Q: What surface of the target does this nanobody cover?

A: The target is FAD synthase from Methanothrix thermoacetophila. The nanobody lies across neighbouring strands and a helix, on a largely hydrophobic patch with charged side chains around its rim. All structures and outcomes here are model predictions, untested by experiment.

Q: Here are the sequences, both numbered sequentially, with no antibody numbering scheme.

Target: MRGTMTRVMATGTFDILHPGHLLYLERSRALGDELVVVVARDINVKHKPRPVVPEDQRLRMVSALKMVDMAVLGSVTDIFEPVRALRPDIITLGYDQYMDENWLEGELRKRGLMARVVRISEREPCELCSSRQIVEKILKERC

Starting nanobody: QVQLQESGGGLVQPGGSLRLSCAASGTTIGLNFMGWYRQAPGKERELVASIIKSGSTKYAESVEGRFTISRDNVKNTLYLQMNSLKPEDTAMYYCRDFRSESWGQGTQVTVSS

The two are predicted to dock like this:
């Protein structure tokens, strides 16, 4: 007998890990039976400051998280390559990710990809729940 | 350095079977996201089958039910069992390790009467 397994794909930079990342990944994992995570390449992070942590280290840290079944680096040239390779049923976006859900679903359908896009709207209530806040505190206290 | 060596291709009649192998070094197949791609003349490479660390697999619709991806972690080798082969399966077949940008050299599969 074959059961249907729901694969969820989460995406992000995951620079300096914080509880906001864990909430996003936990809620993503809860949508299905396995969670795969695409970690952004350093060169592809163009609309915000470069990550503090290099991509291979970010990948290794995310791969070790309890709720993550597999992590991979994104494609340098084709942001949809991981979707074709992993064939997720659901792709999640974090509450503050810029990409529009409807636009992304449209682009997937143009390429024959049937994943549903879901935004995780919940936010972790914590003092240091962004990479920016952590960096700013370090700069104030250690520089 | 990741090195991937495909083998097991050949000429086969429609309805026949082949098993492709991919011997790997510089990577551990059982810990990584691995897959098989194929490229027919004049076409782009397409994903045929993939397997993640947990052993969960995905297949292209065109091969589902006919092809099976598997691995032997002791031999560090990835396999593709191809049954009920059709002329449209004719292509160069490639092994891939998705954690790096590594590809193998490929092995030719030709299905003709």
């Amino acid at each position: 007998m074959r059961g249907t397994m729901t694969r969820v794909m989460a995406t992000g930079t995951f620079d300096i890990l914080h509880p906001g990342h864990l909430l996003y990944l936990e809620r993503s994992r809860a949508l299905g039976d396995e969670l795969v995570v695409v970690v952004a390449r350093d060169i592809n992070v163009k609309h915000k400051p470069r990550p503090v942590v290099p991509e291979d280290q970010r990948l290794r840290m995310v791969s070790a998280l309890k709720m993550v079944d597999m992590a991979v680096l994104g494609s340098v040239t084709d942001i949809f390559e991981p979707v074709r390779a992993l064939r997720p049923d659901i792709i999640t976006l974090g509450y503050d990710q810029y990409m529009d859900e409807n636009w992304l679903e449209g682009e997937l359908r143009k390429r024959g990809l049937m994943a549903r896009v879901v935004r995780i709207s919940e936010r972790e209530p914590c003092e240091l729940c962004s990479s920016r806040q952590i960096v700013e505190k370090i700069l104030k206290e250690r520089c | 350095q990741v090195q991937l060596q495909e083998s097991g291709g050949g000429l086969v009649q429609p309805g026949g079977s082949l098993r492709l192998s991919c011997a790997a070094s510089g990577t551990t197949i059982g810990l990584n996201f691995m897959g098989w791609y194929r490229q027919a003349p004049g076409k782009e490479r397409e994903l045929v089958a993939s397997i993640i660390k947990s052993g969960s697999t995905k297949y292209a619709e065109s091969v589902e039910g006919r092809f099976t991806i598997s691995r032997d972690n002791v031999k560090n080798t990835l396999y593709l069992q191809m049954n009920s082969l059709k002329p449209e399966d004719t292509a160069m077949y490639y092994c891939r390790d998705f954690r790096s940008e590594s590809w193998g050299q490929g092995t030719q599969v030709t299905v003709s009467s």

How do they meet?

A: Binder F33 in CDR1 rests on target M70, V72, A85 and L86. In CDR2, I52 lies against target R7 and M70, S50 hydrogen-bonds to the A85 backbone, and S56 to R7 and E34. Binder K58 lies along R7 and R87, bonds to the R87 backbone and forms a salt bridge with D89. Framework L47 and CDR3's F98 touch target A85, while CDR3's R96 pairs with target E81.

Q: The first design is I52F+R96K, in CDR2 and CDR3. How does it fare?

A: The modelled interface deteriorates, so the start remains the running best. No reliable binding position emerges, leaving nothing to compare with the old contacts to target R7, M70 and E81. Phenylalanine may be too bulky at 52, but the changes cannot be separated here.

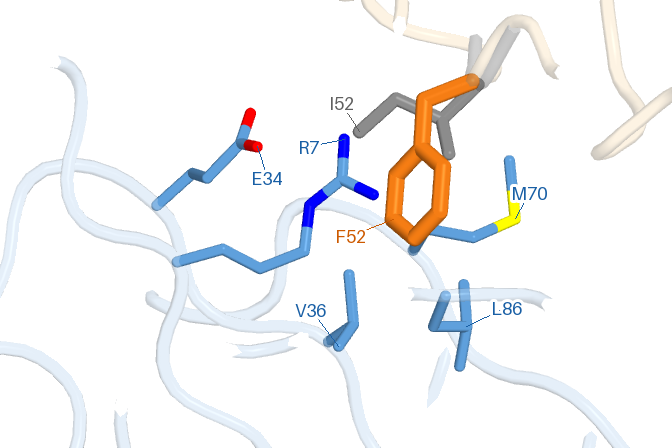
I52F, laid onto the earlier pose near target R7, E34, V36, M70 and L86, with the old side chain gray, the new one orange and target residues blue. Throughout, dashed lines are the polar contacts of just the one model drawn; the discussion ignores those that don't recur across predictions.

Q: What about R96H by itself?

A: That is predicted to be advantageous, and it becomes the running best. The salt bridge with target E81 disappears, and histidine makes no lasting contact in its place. The contacts don't explain the gain, though it suggests that this charge pair is dispensable.

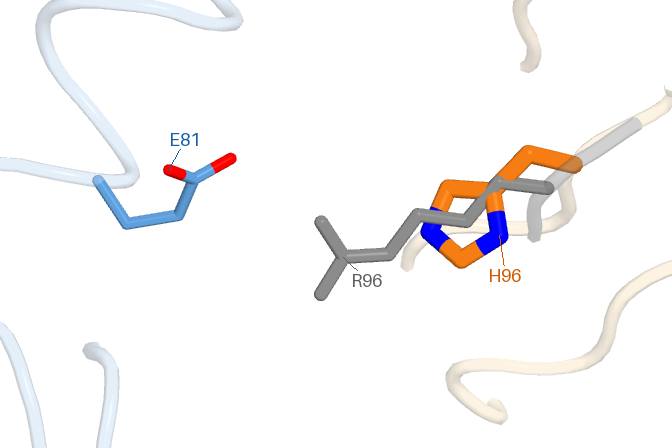
R96H beside target E81.

Q: Keeping H96, what does L31D+F98Y do in CDR1 and CDR3?

A: The modelled interface improves, and both changes are carried forward. Binder residue 31 only grazes target M70, whether leucine or aspartate. Y98 keeps the contact with A85 and also reaches V72, while binder F33 lets go of V72 and L47 leaves A85. Tyrosine's wider reach is a plausible cause, although neither change is isolated.

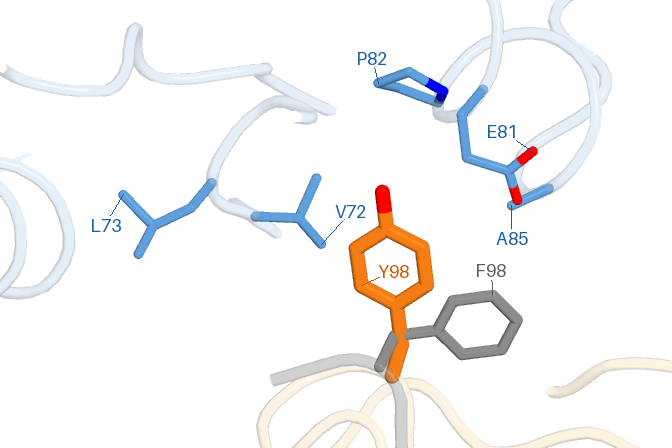
F98Y among target V72, L73, E81, P82 and A85.

Q: And D31I+I52Y?

A: The pair is predicted to be severely damaging and is dropped. The binder has no dependable placement any more. Since residue 31 had only a glancing contact, suspicion falls on the aromatic ring replacing isoleucine against target R7 and M70, but that is an inference.

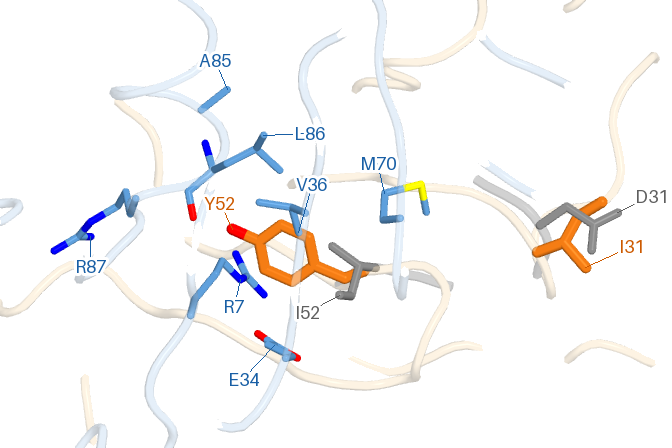
D31I+I52Y, laid onto the earlier pose, with target R7, E34, V36, M70, A85, L86 and R87.

Q: How does I52W+K58W, both in CDR2, compare with the running best?

A: The modelled interface deteriorates sharply, and neither change stays. Again the pose is too uncertain to read. Tryptophan adds considerable bulk at 52, and at 58 it cannot supply lysine's charge to target D89. Either could be responsible.

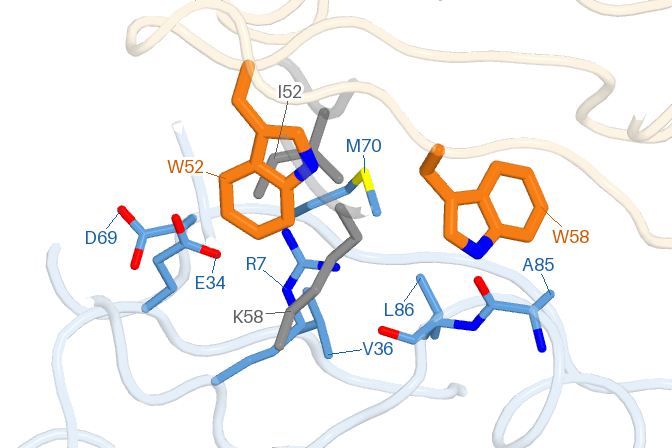
I52W+K58W, with target R7, E34, V36, D69, M70, A85 and L86.

Q: What comes of I52L+S54T in the same loop?

A: This design is predicted to be advantageous and takes over as the running best. Leucine, the same size as isoleucine but branched differently, still lies against target R7 and M70. Where S54 only brushed target E34 and D69, T54 settles against D69, perhaps helped by its extra methyl group. Elsewhere, binder K53 meets M70 and Y98 gains a hydrogen bond to the L73 backbone. The credit belongs to the pair.

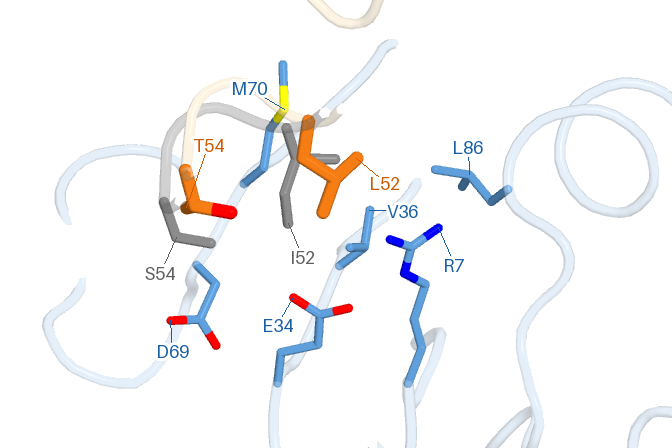
I52L+S54T near target R7, E34, V36, D69, M70 and L86.

Q: Back in CDR3, what happens with Y98G+E101I?

A: A large deterioration of the modelled interface follows, so the running best stands. Y98 had covered target V72, P82 and A85 and bonded to L73, whereas E101 hardly met R41. Now the nanobody adopts a different pose, with the G98 backbone bonded to target S63 and I101 against R60. Removing the ring probably takes away an anchor, though the change at 101 may contribute.

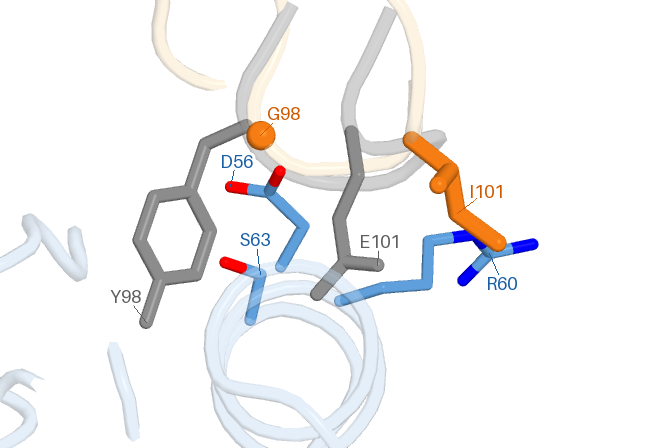
Y98G+E101I, with the old binder laid onto the new pose near target D56, R60 and S63.

Q: T54S+H96R restores the starting residues at those positions. What is the result?

A: It is predicted to be highly damaging, and T54 and H96 stay. Arginine recovers its salt bridge with target E81, but serine leaves D69 and only skims E34, and binder Y98 loses its bond to L73. A restored salt bridge is thus no guarantee of a better design.

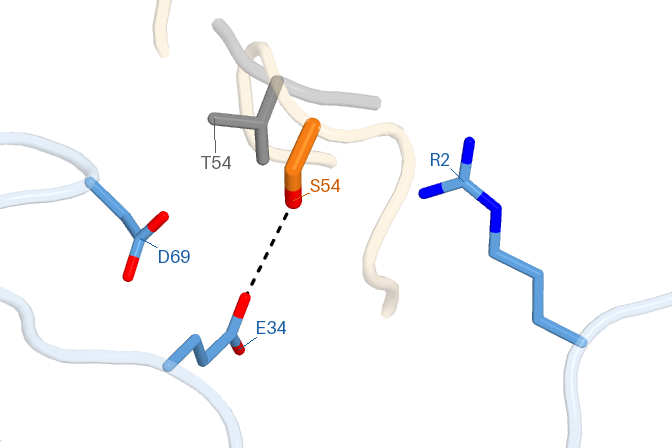
T54S with target R2, E34 and D69.

Q: What does F33L do in CDR1?

A: With leucine there, the modelled interface improves, giving a new running best. It keeps phenylalanine's contacts with target A85 and L86 and gives up M70. Binder S50 regains a hydrogen bond to the A85 backbone, while K58 loses its bond to the R87 backbone. The smaller side chain may let the binder sit more comfortably against the helix.

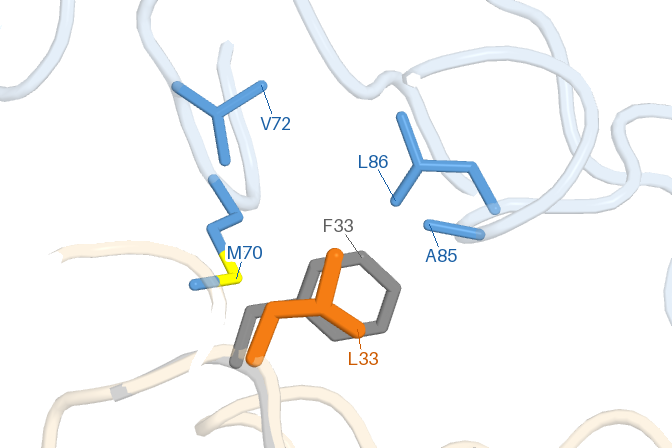
F33L facing target M70, V72, A85 and L86.

Q: On that background, how does T54E fare in CDR2?

A: The prediction is that it is damaging, so threonine remains. T54 rested against target D69, which glutamate scarcely reaches. With target E34 also nearby, repulsion between negative charges is a likely reason.

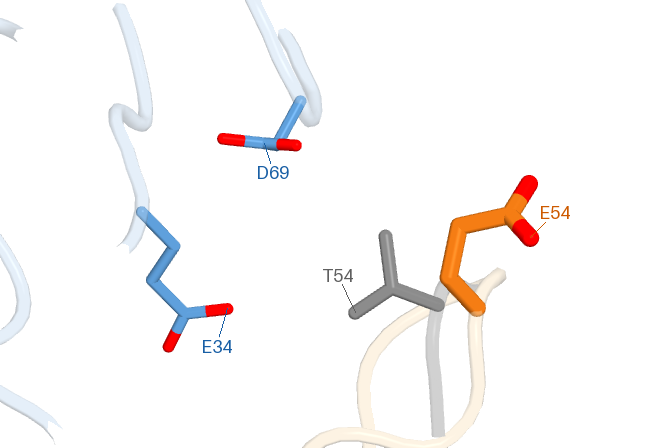
T54E near target E34 and D69.

Q: And L52D?

A: The modelled interface deteriorates badly, and the change is discarded. Leucine's contacts with target R7 and M70 give way to an unresolved pose. Aspartate might seem a partner for R7, but the site appears to need a nonpolar surface, and burying a charge beside methionine is costly.

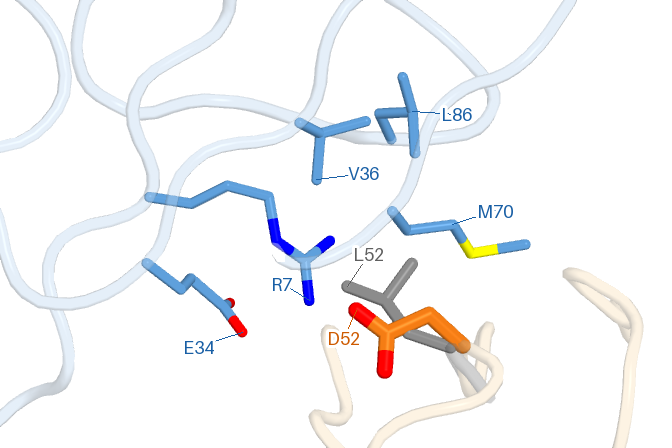
L52D, laid onto the earlier pose, with target R7, E34, V36, M70 and L86.

Q: L33F+Y98F puts the original phenylalanines back. How does that compare?

A: It is predicted to be very damaging, leaving the running best in place. F33 adds target M70 and V72 to its contacts, and binder K58 and Y59 bond to the R87 backbone, although L47 loses R87. F98 retains only A85, without V72, P82 or the L73 bond, which presumably needs tyrosine's hydroxyl. Because leucine has already outdone phenylalanine at 33, the loss cannot be pinned on 98 alone.

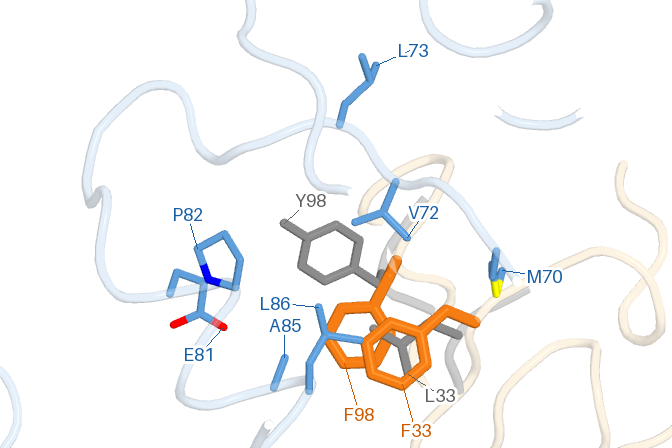
L33F+Y98F among target M70, V72, L73, E81, P82, A85 and L86.

Q: What about K58R in CDR2?

A: It is predicted to be tolerated, with no clear difference, so K58 is kept. Arginine preserves the salt bridge with target D89 and the contacts with R7 and R87, and adds hydrogen bonds to the M5 and R87 backbones. It also brings its positive charge close to R7, which may cancel that benefit.

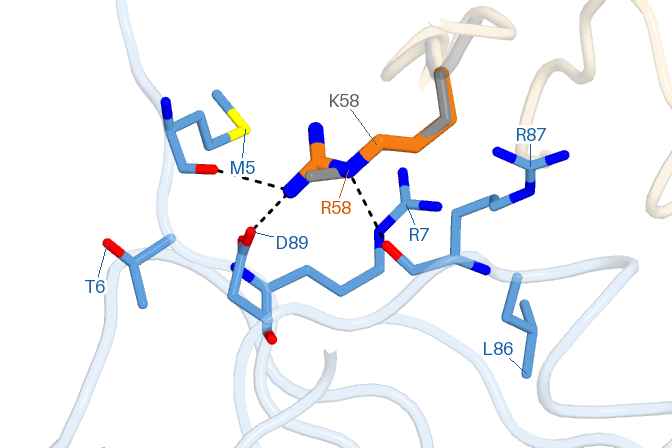
K58R with target M5, T6, R7, L86, R87 and D89.

Q: What does L52F do on its own?

A: Here the modelled interface deteriorates steeply, and leucine stays. The ring touches more of the target, adding E34, V36 and D69 to R7 and M70, but the pose shifts. Binder L33 slides from A85 to M70, S50 loses its bond to A85, and K53 moves from M70 to D69. The ring seems to lever the binder away from the helix, consistent with the other designs carrying an aromatic at 52.

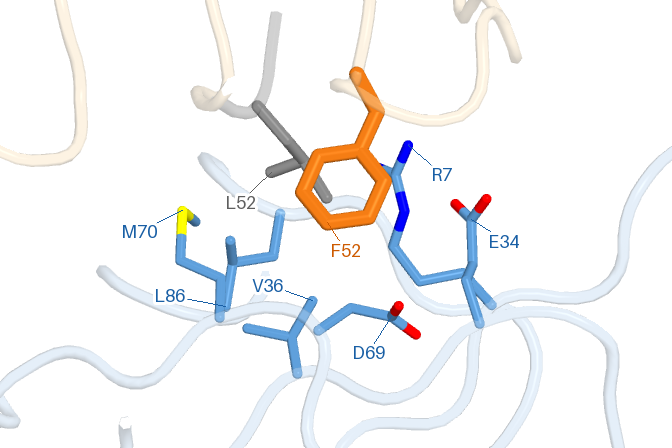
L52F against target R7, E34, V36, D69, M70 and L86.

Q: How does D31N+S56H turn out, in CDR1 and CDR2?

A: This pair is predicted to be damaging and is not kept. Residue 31 still just grazes target M70. H56 holds a hydrogen bond to E34 and leans on M5 and E34, but lacks serine's bond to R7. That loss may matter, although removing the charge at 31 could too.

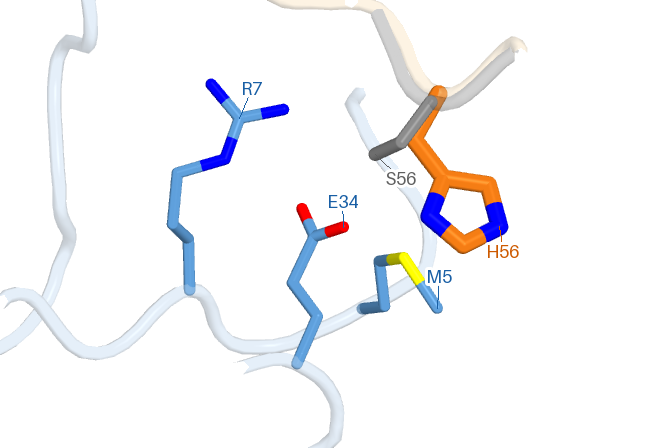
S56H beside target M5, R7 and E34.

Q: Which design is best overall?

A: The one carrying L31D+F33L+I52L+S54T+R96H+F98Y. Its modelled interface is confidently placed and greatly improved over the start.

Final nanobody: QVQLQESGGGLVQPGGSLRLSCAASGTTIGDNLMGWYRQAPGKERELVASILKTGSTKYAESVEGRFTISRDNVKNTLYLQMNSLKPEDTAMYYCHDYRSESWGQGTQVTVSS

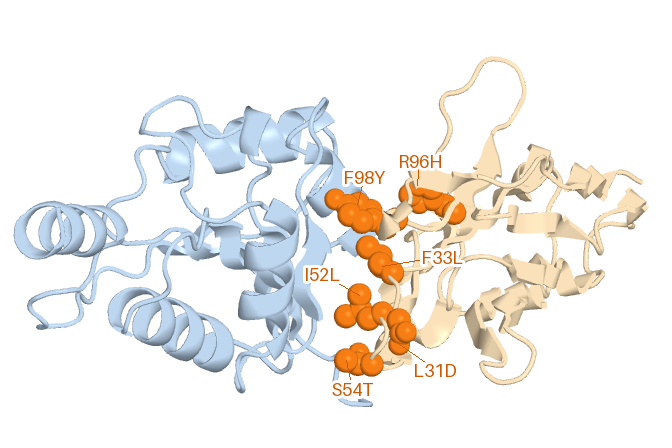
The whole final complex, with the target pale blue, the binder pale orange and the side chains that differ from the start as orange spheres.

Q: So what does this target want from a binder?

A: The predictions favor medium-sized aliphatic side chains over the hydrophobic patch: leucine at binder 33 against target A85 and L86, and leucine at 52 against R7 and M70. Beside them, they favor tyrosine at 98, covering V72, P82 and A85 and bonding to the L73 backbone, though its evidence comes from paired changes.

Around the rim, the favored design uses small hydroxyl-bearing residues: S50 at the target's A85 backbone, T54 at D69, and S56 between R7 and E34. Lysine or arginine at 58 pairs with target D89, and binder L47 and K53 add contacts with R87 and M70.

The predictions argue against aromatic rings or aspartate at 52, glutamate at 54 and probably glycine at 98. At 96 they prefer histidine to arginine, despite the lost salt bridge. Above all, they discourage extra contacts that come at the price of shifting the binder's hold on the helix.